The target is ribosome recycling factor from Candidatus Kaiserbacteria.

Target sequence: MSDYDFKQFDGRLTAAREWLSREYSGIRTGRAATAVLDSVSVSAYGSVMSLKQVANIGVEDARTLRVQPFDSSLLKDVERGVSASNLGLGISSDGVVVRVTFPELTSERRAEFIKIAKGKLEEARATMRVARDEARKDIQEKERASELTEDDKFQLLEEVQKKADAMNEECGKMFEKKEKEMSA

Starting minibinder sequence: PDEAVEKLQERVQELKEVVQDGARRLRRNGKSGEDSRADRKSFRTDLMVAKVDLKDAVEDLLNALSQ

Folding the sequences together gives this model.
Amino acid sequence: MSDYDFKQFDGRLTAAREWLSREYSGIRTGRAATAVLDSVSVSAYGSVMSLKQVANIGVEDARTLRVQPFDSSLLKDVERGVSASNLGLGISSDGVVVRVTFPELTSERRAEFIKIAKGKLEEARATMRVARDEARKDIQEKERASELTEDDKFQLLEEVQKKADAMNEECGKMFEKKEKEMSA
Amino acid sequence: PDEAVEKLQERVQELKEVVQDGARRLRRNGKSGEDSRADRKSFRTDLMVAKVDLKDAVEDLLNALSQ
């Protein structure tokens, strides 16, 4: 049984996954996100206030935000504030709340973003392959230097591949999730 | 593009031959007094790595062909 330290290898796999996660957060999906309304200002009570100061903003569904004023008399002011922001969003009111609708991605734009997301997945996988190959080399060098036995080398190389495969699968699931989000 | 695909095809063919040779050597396991136990373990390790590398190369080729 070897005492091989996988800390560096595990760290490199995790860094690749974290990189992919950050890259995917930068791909807009057309889904409702309350942060999009952070820039909205509302004229209320004789002053200019942020939308957050005068309304509760929640996600109603995948493409709809629900904006409920704390003070019902502000409904028209809220509606005007969102409309004036020119965010390219659909705006409607039922007399109680303002609903903000995010347009669906076109089929062409969705296909474009899926291709970008797949390319980023392949970049992450390439990074993980480099890390695996370097771990293989290190293990082989240690066995050649008699710091590891041949049985140790076999077991460690098998473990290296198991770890790489598990992270590749995790990153693949991240892509599938992102692809599904762009279909909603 | 065509050159990259040709290199990948050659890589795949090379790895297929390595895997086939390794598999034949392991099937002869225990029949020859010429191979040491350590040599057979080394072939086992090399075969394991070659199979993974073949899978990677096939995936690379398929991706290049889909471009």
């Amino acid at each position: 049984m070897s005492d091989y330290d996988f800390k560096q290898f595990d760290g490199r796999l995790t860094a690749a996954r974290e990189w992919l996660s950050r890259e995917y957060s930068g791909i807009r999906t057309g889904r409702a996100a309350t942060a999009v309304l952070d820039s909205v200002s509302v004229s209320a009570y004789g002053s200019v206030m942020s939308l957050k100061q005068v309304a509760n903003i929640g996600v109603e569904d995948a493409r709809t935000l629900r904006v409920q004023p704390f003070d019902s008399s502000l409904l028209k002011d809220v509606e005007r504030g969102v409309s004036a922001s020119n965010l390219g969003l659909g705006i409607s009111s039922d007399g109680v709340v303002v609903r903000v609708t995010f347009p669906e991605l076109t089929s062409e734009r969705r296909a474009e973003f899926i291709k970008i997301a797949k390319g980023k997945l392949e970049e992450a996988r390439a990074t993980m392959r480099v890390a695996r190959d370097e771990a293989r080399k290190d293990i082989q060098e240690k066995e050649r230097a008699s710091e590891l036995t041949e049985d140790d080398k076999f077991q460690l190389l098998e473990e290296v591949q198991k770890k790489a495969d598990a992270m590749n699968e995790e990153c693949g699931k991240m892509f599938e999730k992102k692809e599904k989000e762009m279909s909603a | 593009p065509d050159e990259a695909v040709e290199k990948l095809q050659e890589r795949v063919q090379e790895l297929k031959e390595v895997v086939q040779d390794g598999a034949r050597r392991l099937r002869r396991n225990g029949k020859s007094g010429e191979d040491s136990r350590a040599d057979r373990k080394s072939f086992r390790t090399d075969l394991m790595v070659a199979k993974v590398d073949l899978k990677d190369a096939v995936e690379d080729l398929l991706n290049a062909l889909s471009q």

All structures and binding effects described here were predicted by computation, and none was measured in a laboratory.

## Design 1: Positions 49 and 56

The starting binder, the first baseline, received Val49 to Gln and Asp56 to Glu. Val49 had grazed target Arg136 and Leu157, while Asp56 had formed salt bridges with target Arg129 and Arg132.

The predicted grip loosened sharply, and both substitutions were dropped. No reliable binding arrangement emerged. A longer acid may have misaligned the salt bridges, or glutamine may have suited the nearby leucine poorly.

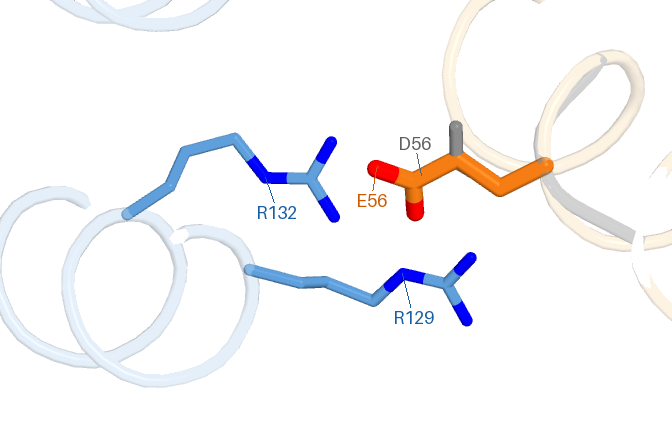
Asp56 to Glu is overlaid on the baseline pose, with the old side chain gray, the new one orange, and target Arg129 and Arg132 blue. Throughout, dashed lines are the polar contacts of just the one model drawn; the text follows the consensus of the predictions, so the two can differ.

## Design 2: Positions 52 and 53

Val52 to Leu altered a residue resting against target Gln161, and Asp53 to Thr replaced the salt-bridge partner of target Arg132 and Arg136.

Calculations indicated that the pair strongly disfavored complex formation, so the baseline stood. The binder could not be placed with confidence. Lost charge and added bulk were both plausible causes.

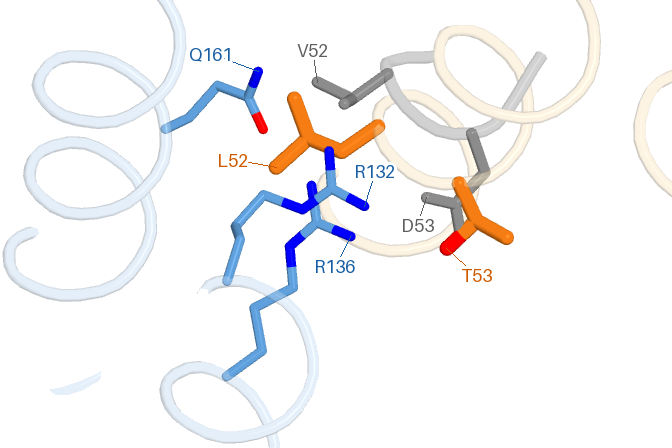
Val52 to Leu and Asp53 to Thr appear with target Arg132, Arg136 and Gln161.

## Design 3: Positions 42 and 53

Ser42 to Lys came with Asp53 to Pro. Ser42 had made a backbone hydrogen bond to target Glu150, and Asp53 had paired with target Arg132 and Arg136.

Predicted affinity fell far below the baseline, and neither substitution was kept. The modelled pose was uncertain. Proline removed the charge and probably disturbed the binder's second helix, which carried the interface, although the lysine's role was not isolated.

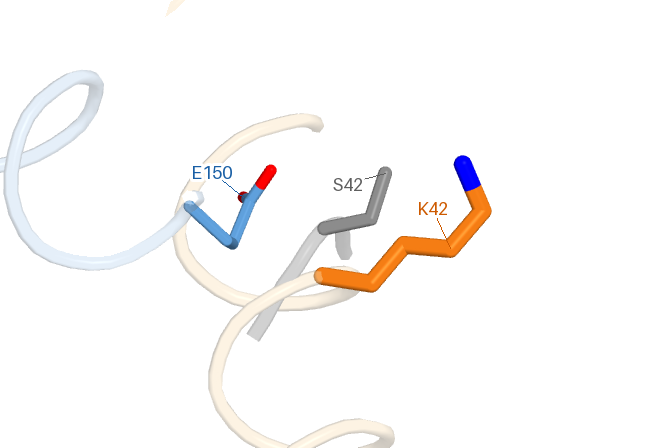
Ser42 to Lys is overlaid on the baseline pose beside target Glu150.

## Design 4: Positions 49 and 59

This design combined Val49 to Leu with Glu59 to His. Val49 had only brushed target Arg136 and Leu157, and Glu59 had no consistent partner.

The modelled grip tightened, making this the new baseline. Leu49 packed against Arg136 and Leu157, and His59 hydrogen-bonded to target Glu122. Binder Lys55 also gained a salt bridge to target Asp165, and binder Asn63 settled against Glu122. Leucine's longer reach likely filled a gap, while histidine may have relieved repulsion between acids; either could explain the gain.

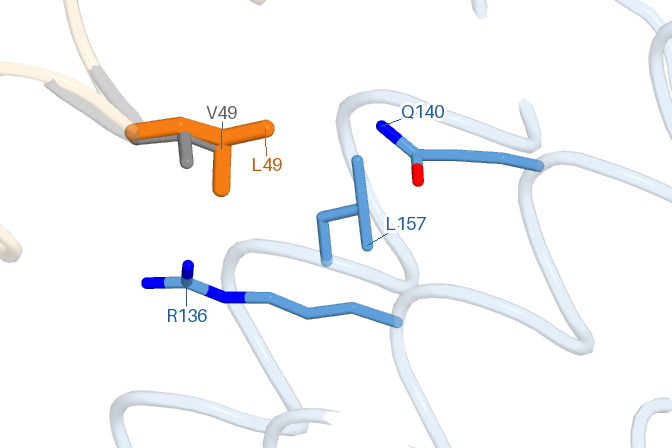
Val49 to Leu appears with target Arg136, Gln140 and Leu157.

## Design 5: Positions 45, 53 and 55

The substitutions were Thr45 to Tyr, Asp53 to Tyr and Lys55 to Val. Thr45 had leaned on target Lys153, while Asp53 and Lys55 had formed salt bridges with target Arg136 and Asp165, respectively.

In the calculations, this set heavily disfavored binding and was discarded. No trustworthy pose was found. Removing complementary charges while introducing large rings may have spoiled the fit.

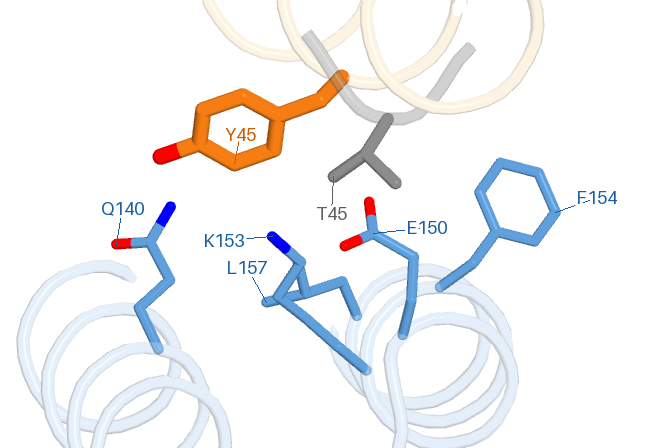
Thr45 to Tyr is overlaid on the baseline pose near target Glu150, Lys153, Phe154 and Leu157.

## Design 6: Positions 42, 48 and 52

Next came Ser42 to Arg, Met48 to Leu and Val52 to Ala. Ser42 had skimmed target Glu150, Met48 had lain against target Phe154, Leu157 and Glu158, and Val52 had met target Gln161.

Predicted affinity rose, and all three entered the baseline. Leu48 and Ala52 kept their predecessors' partners, Arg42 made a backbone hydrogen bond to Glu150, and binder His59 gained packing against target Arg125. Arginine and alanine favor helices more than serine and valine do, so a steadier helix may have contributed.

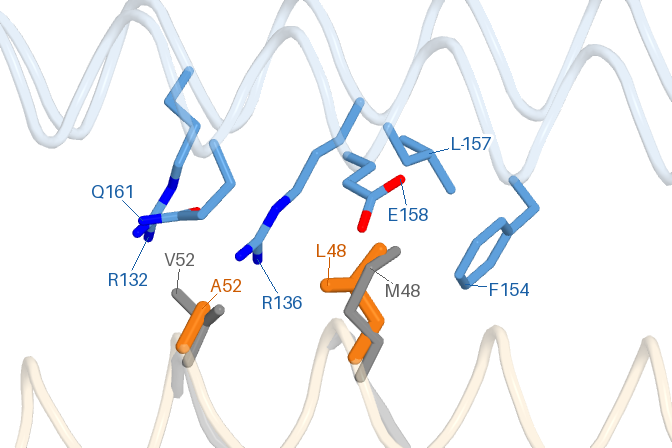
Met48 to Leu and Val52 to Ala appear near target Phe154, Leu157, Glu158 and Gln161.

## Design 7: Positions 1, 6 and 41

Pro1 to Asn and Glu6 to Ala accompanied Lys41 to Tyr. Only Lys41 had engaged the target, packing against its Glu150 and Asp151 and forming a salt bridge with the latter.

The computed grip neither tightened nor loosened appreciably, and the baseline was retained. Tyr41 preserved the packing without the salt bridge, and binder Arg42 lost its backbone hydrogen bond. The ring's broad surface may have offset those losses.

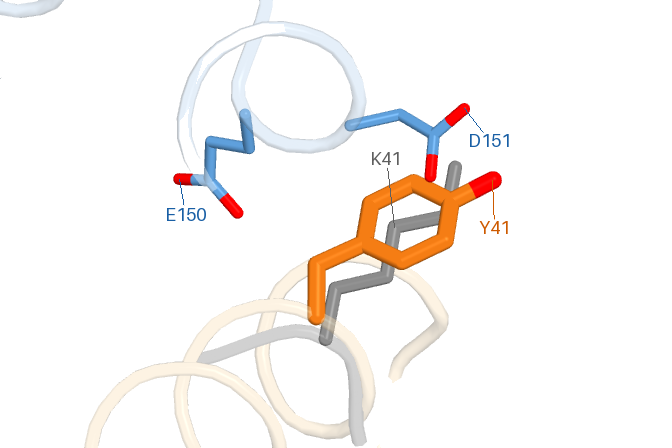
Lys41 to Tyr appears with target Glu150 and Asp151.

## Design 8: Positions 41 and 44

Lys41 to Tyr returned, now with Arg44 to Lys. Both old residues had formed salt bridges with target Asp151; Lys41 had also touched target Glu150, and Arg44 target Phe154.

Calculations indicated that the pair favored complex formation, and both were carried forward. Tyr41 packed against Glu150, Asp151 and now Phe154, which Lys44 also touched. Binder Arg37 took over the pairing with Asp151, and binder Ala38 met Glu150. Binder Arg42 lost its backbone hydrogen bond, and binder Asp53 its bridge to target Arg132. Since tyrosine brought no gain in design 7, the slimmer Lys44 may have let the ring reach Phe154, though Lys44 was never tested alone.

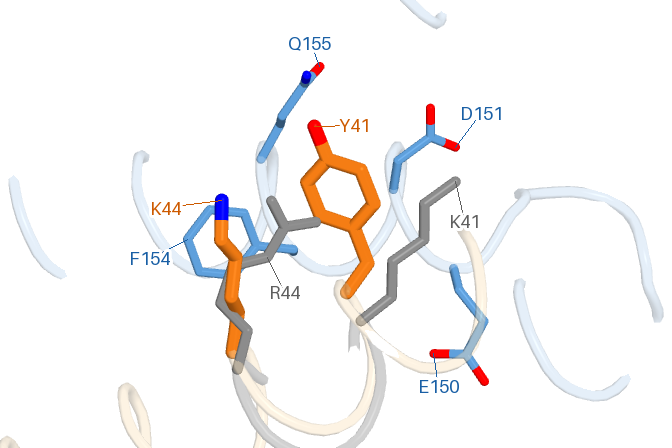
Lys41 to Tyr and Arg44 to Lys appear with target Glu150, Asp151, Phe154 and Gln155.

## Design 9: Positions 31 and 35

Lys31 to Ala lay in the binder's first helix and Asp35 to Gly in a loop. Neither old residue had made lasting contact with the target.

Predicted affinity was essentially unchanged, and the baseline stayed. The replacements also found no partners, which likely explained the result.

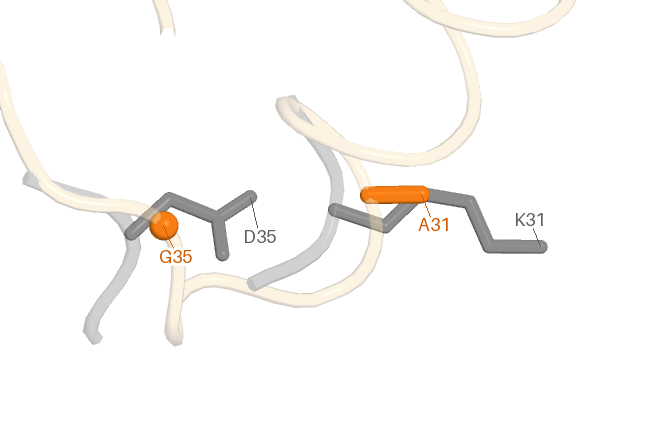
Lys31 to Ala and Asp35 to Gly appear with no target residue close enough to draw.

## Design 10: Positions 6 and 16

Glu6 to Ala and Lys16 to Gln removed first-helix charges that had no steady target partners.

The modelled grip remained about the same, and neither was adopted. Both new residues stayed outside the interface, suggesting that this pair of charges mattered little.

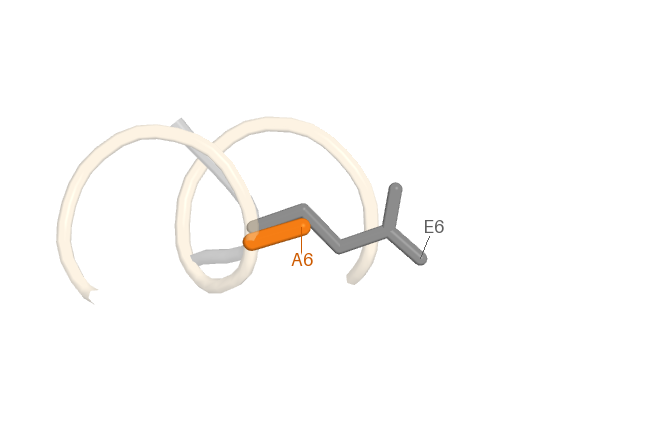
Glu6 to Ala appears with no target residue nearby.

## Design 11: Positions 7 and 17

Lys7 to Gln and Glu17 to Asp also changed first-helix residues lacking regular target contact.

The calculations found them roughly neutral toward complex formation, leaving the baseline in place. Neither replacement engaged the target, presumably because this helix lay away from it.

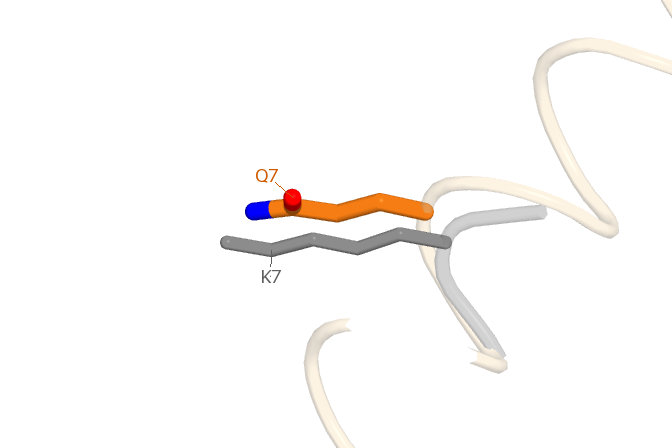
Lys7 to Gln appears without neighboring target residues.

## Design 12: Positions 1 and 11

Pro1 to Asn altered the binder's tip and Arg11 to Lys its first helix, both outside the interface.

Expected affinity was neither noticeably raised nor lowered, and both were set aside. No stable contacts appeared, so the binding surface was probably undisturbed.

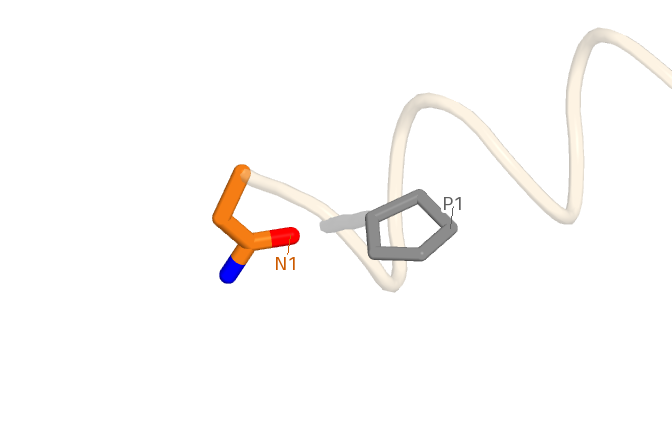
Pro1 to Asn appears with the old binder overlaid on the new pose and no target residue nearby.

## Design 13: Positions 52 and 55

Ala52 to Ile enlarged the residue against target Gln161, and Lys55 to Ser replaced the salt-bridge partner of target Asp165.

The predicted grip loosened, and the baseline held. Ile52 still met Gln161, but Ser55 made no steady contact, and binder His59 stopped packing against target Glu122. The missing salt bridge was a likely cause, and isoleucine's bulk may also have shifted the helix.

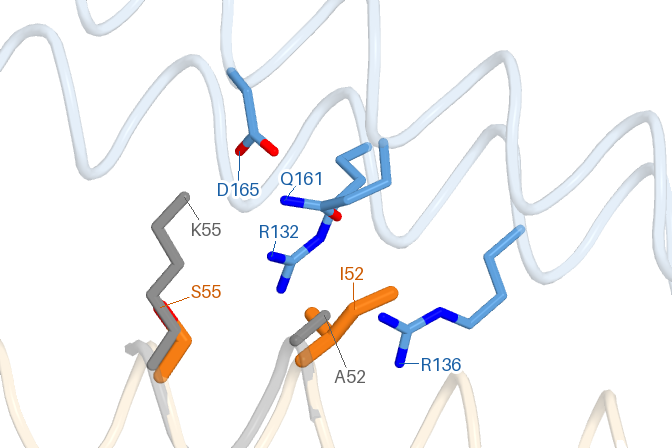
Ala52 to Ile and Lys55 to Ser appear with target Arg132, Arg136, Gln161 and Asp165.

## Design 14: Positions 42 and 60

Arg42 to Lys was paired with Asp60 to Ala. Arg42 had rested on target Glu150, and Asp60 had formed a salt bridge with target Arg129.

Calculations indicated that the pair strongly disfavored binding, and it was rejected. Lys42 scarcely reached Glu150, Ala60 had no partner, and binder Asp56 lost both its packing and its salt bridge with Arg129. Asp60 may have held that arginine in place for Asp56, although the lysine could have shared responsibility.

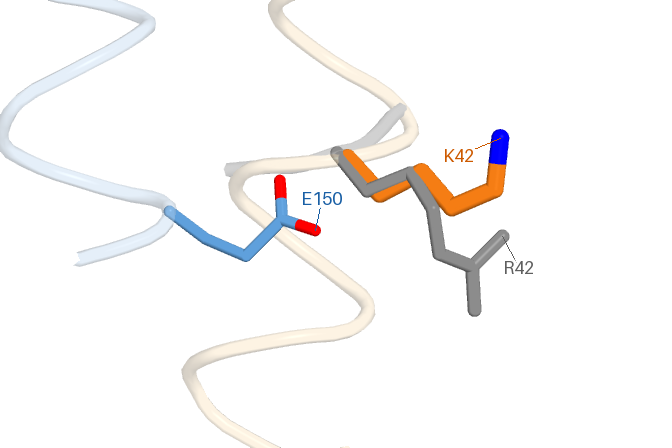
Arg42 to Lys appears beside target Glu150.

## Design 15: Positions 49 and 53

Leu49 to Phe enlarged the residue against target Arg136 and Leu157, and Asp53 to Asn neutralized the acid paired with Arg136.

Predicted affinity was lowered, and neither substitution was kept. Phe49 retained its partners and added target Gln140, and binder Asn63 hydrogen-bonded to target Lys118, but Asn53 only grazed target Arg132 and Arg136. The lost salt bridge probably outweighed the added contacts.

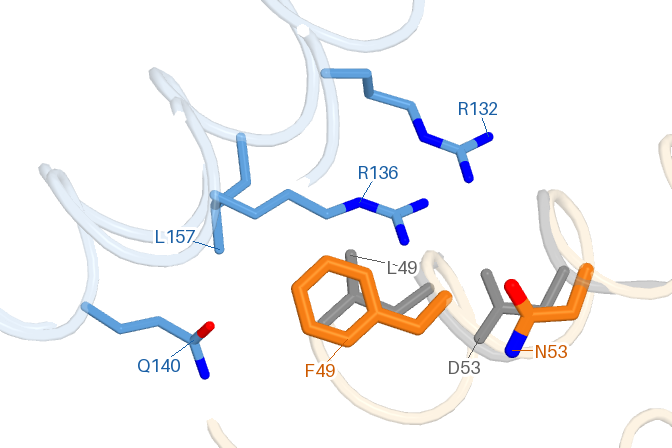
Leu49 to Phe and Asp53 to Asn appear with target Arg132, Arg136, Gln140 and Leu157.

## What the predictions favored

Design 8 was best overall, with far better predicted binding than the start. It carried Lys41 to Tyr, Ser42 to Arg, Arg44 to Lys, Met48 to Leu, Val49 to Leu, Val52 to Ala and Glu59 to His, and its interface was modelled confidently.

Final sequence: PDEAVEKLQERVQELKEVVQDGARRLRRNGKSGEDSRADRYRFKTDLLLAKADLKDAVHDLLNALSQ

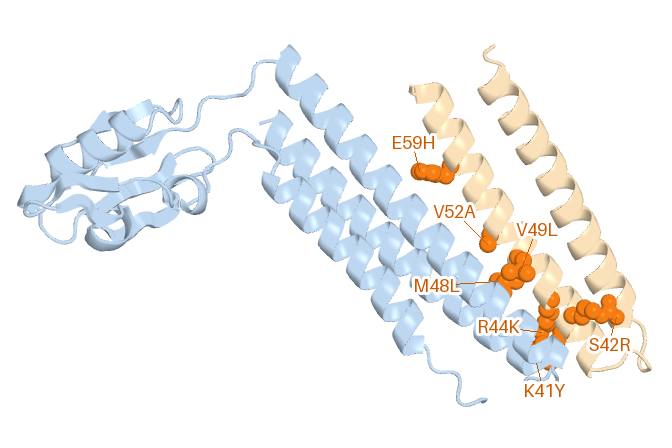
The final complex shows the target in pale blue and the binder in pale orange, with side chains changed from the start as orange spheres.

The predictions favored a helix with acids at 53, 56 and 60 facing target Arg129, Arg132 and Arg136, and bases at 37 and 55 facing target Asp151 and Asp165. Leucines at 48 and 49 suited the patch around target Phe154 and Leu157, with Thr45 against target Lys153 and a small Ala52 against target Gln161. At one end, aromatic Tyr41 and Lys44 shared Phe154, while Ala38 and Arg42 met target Glu150. At the other, polar His59 and Asn63 engaged target Glu122.

Every design that removed the charge at binder position 53, 55 or 60, or enlarged residue 52, was predicted to bind worse, so those changes looked best avoided, as did proline in the binding helix. Substitutions in the first helix and loops made little difference. Because substitutions always came in groups, these preferences remained inferences from combinations.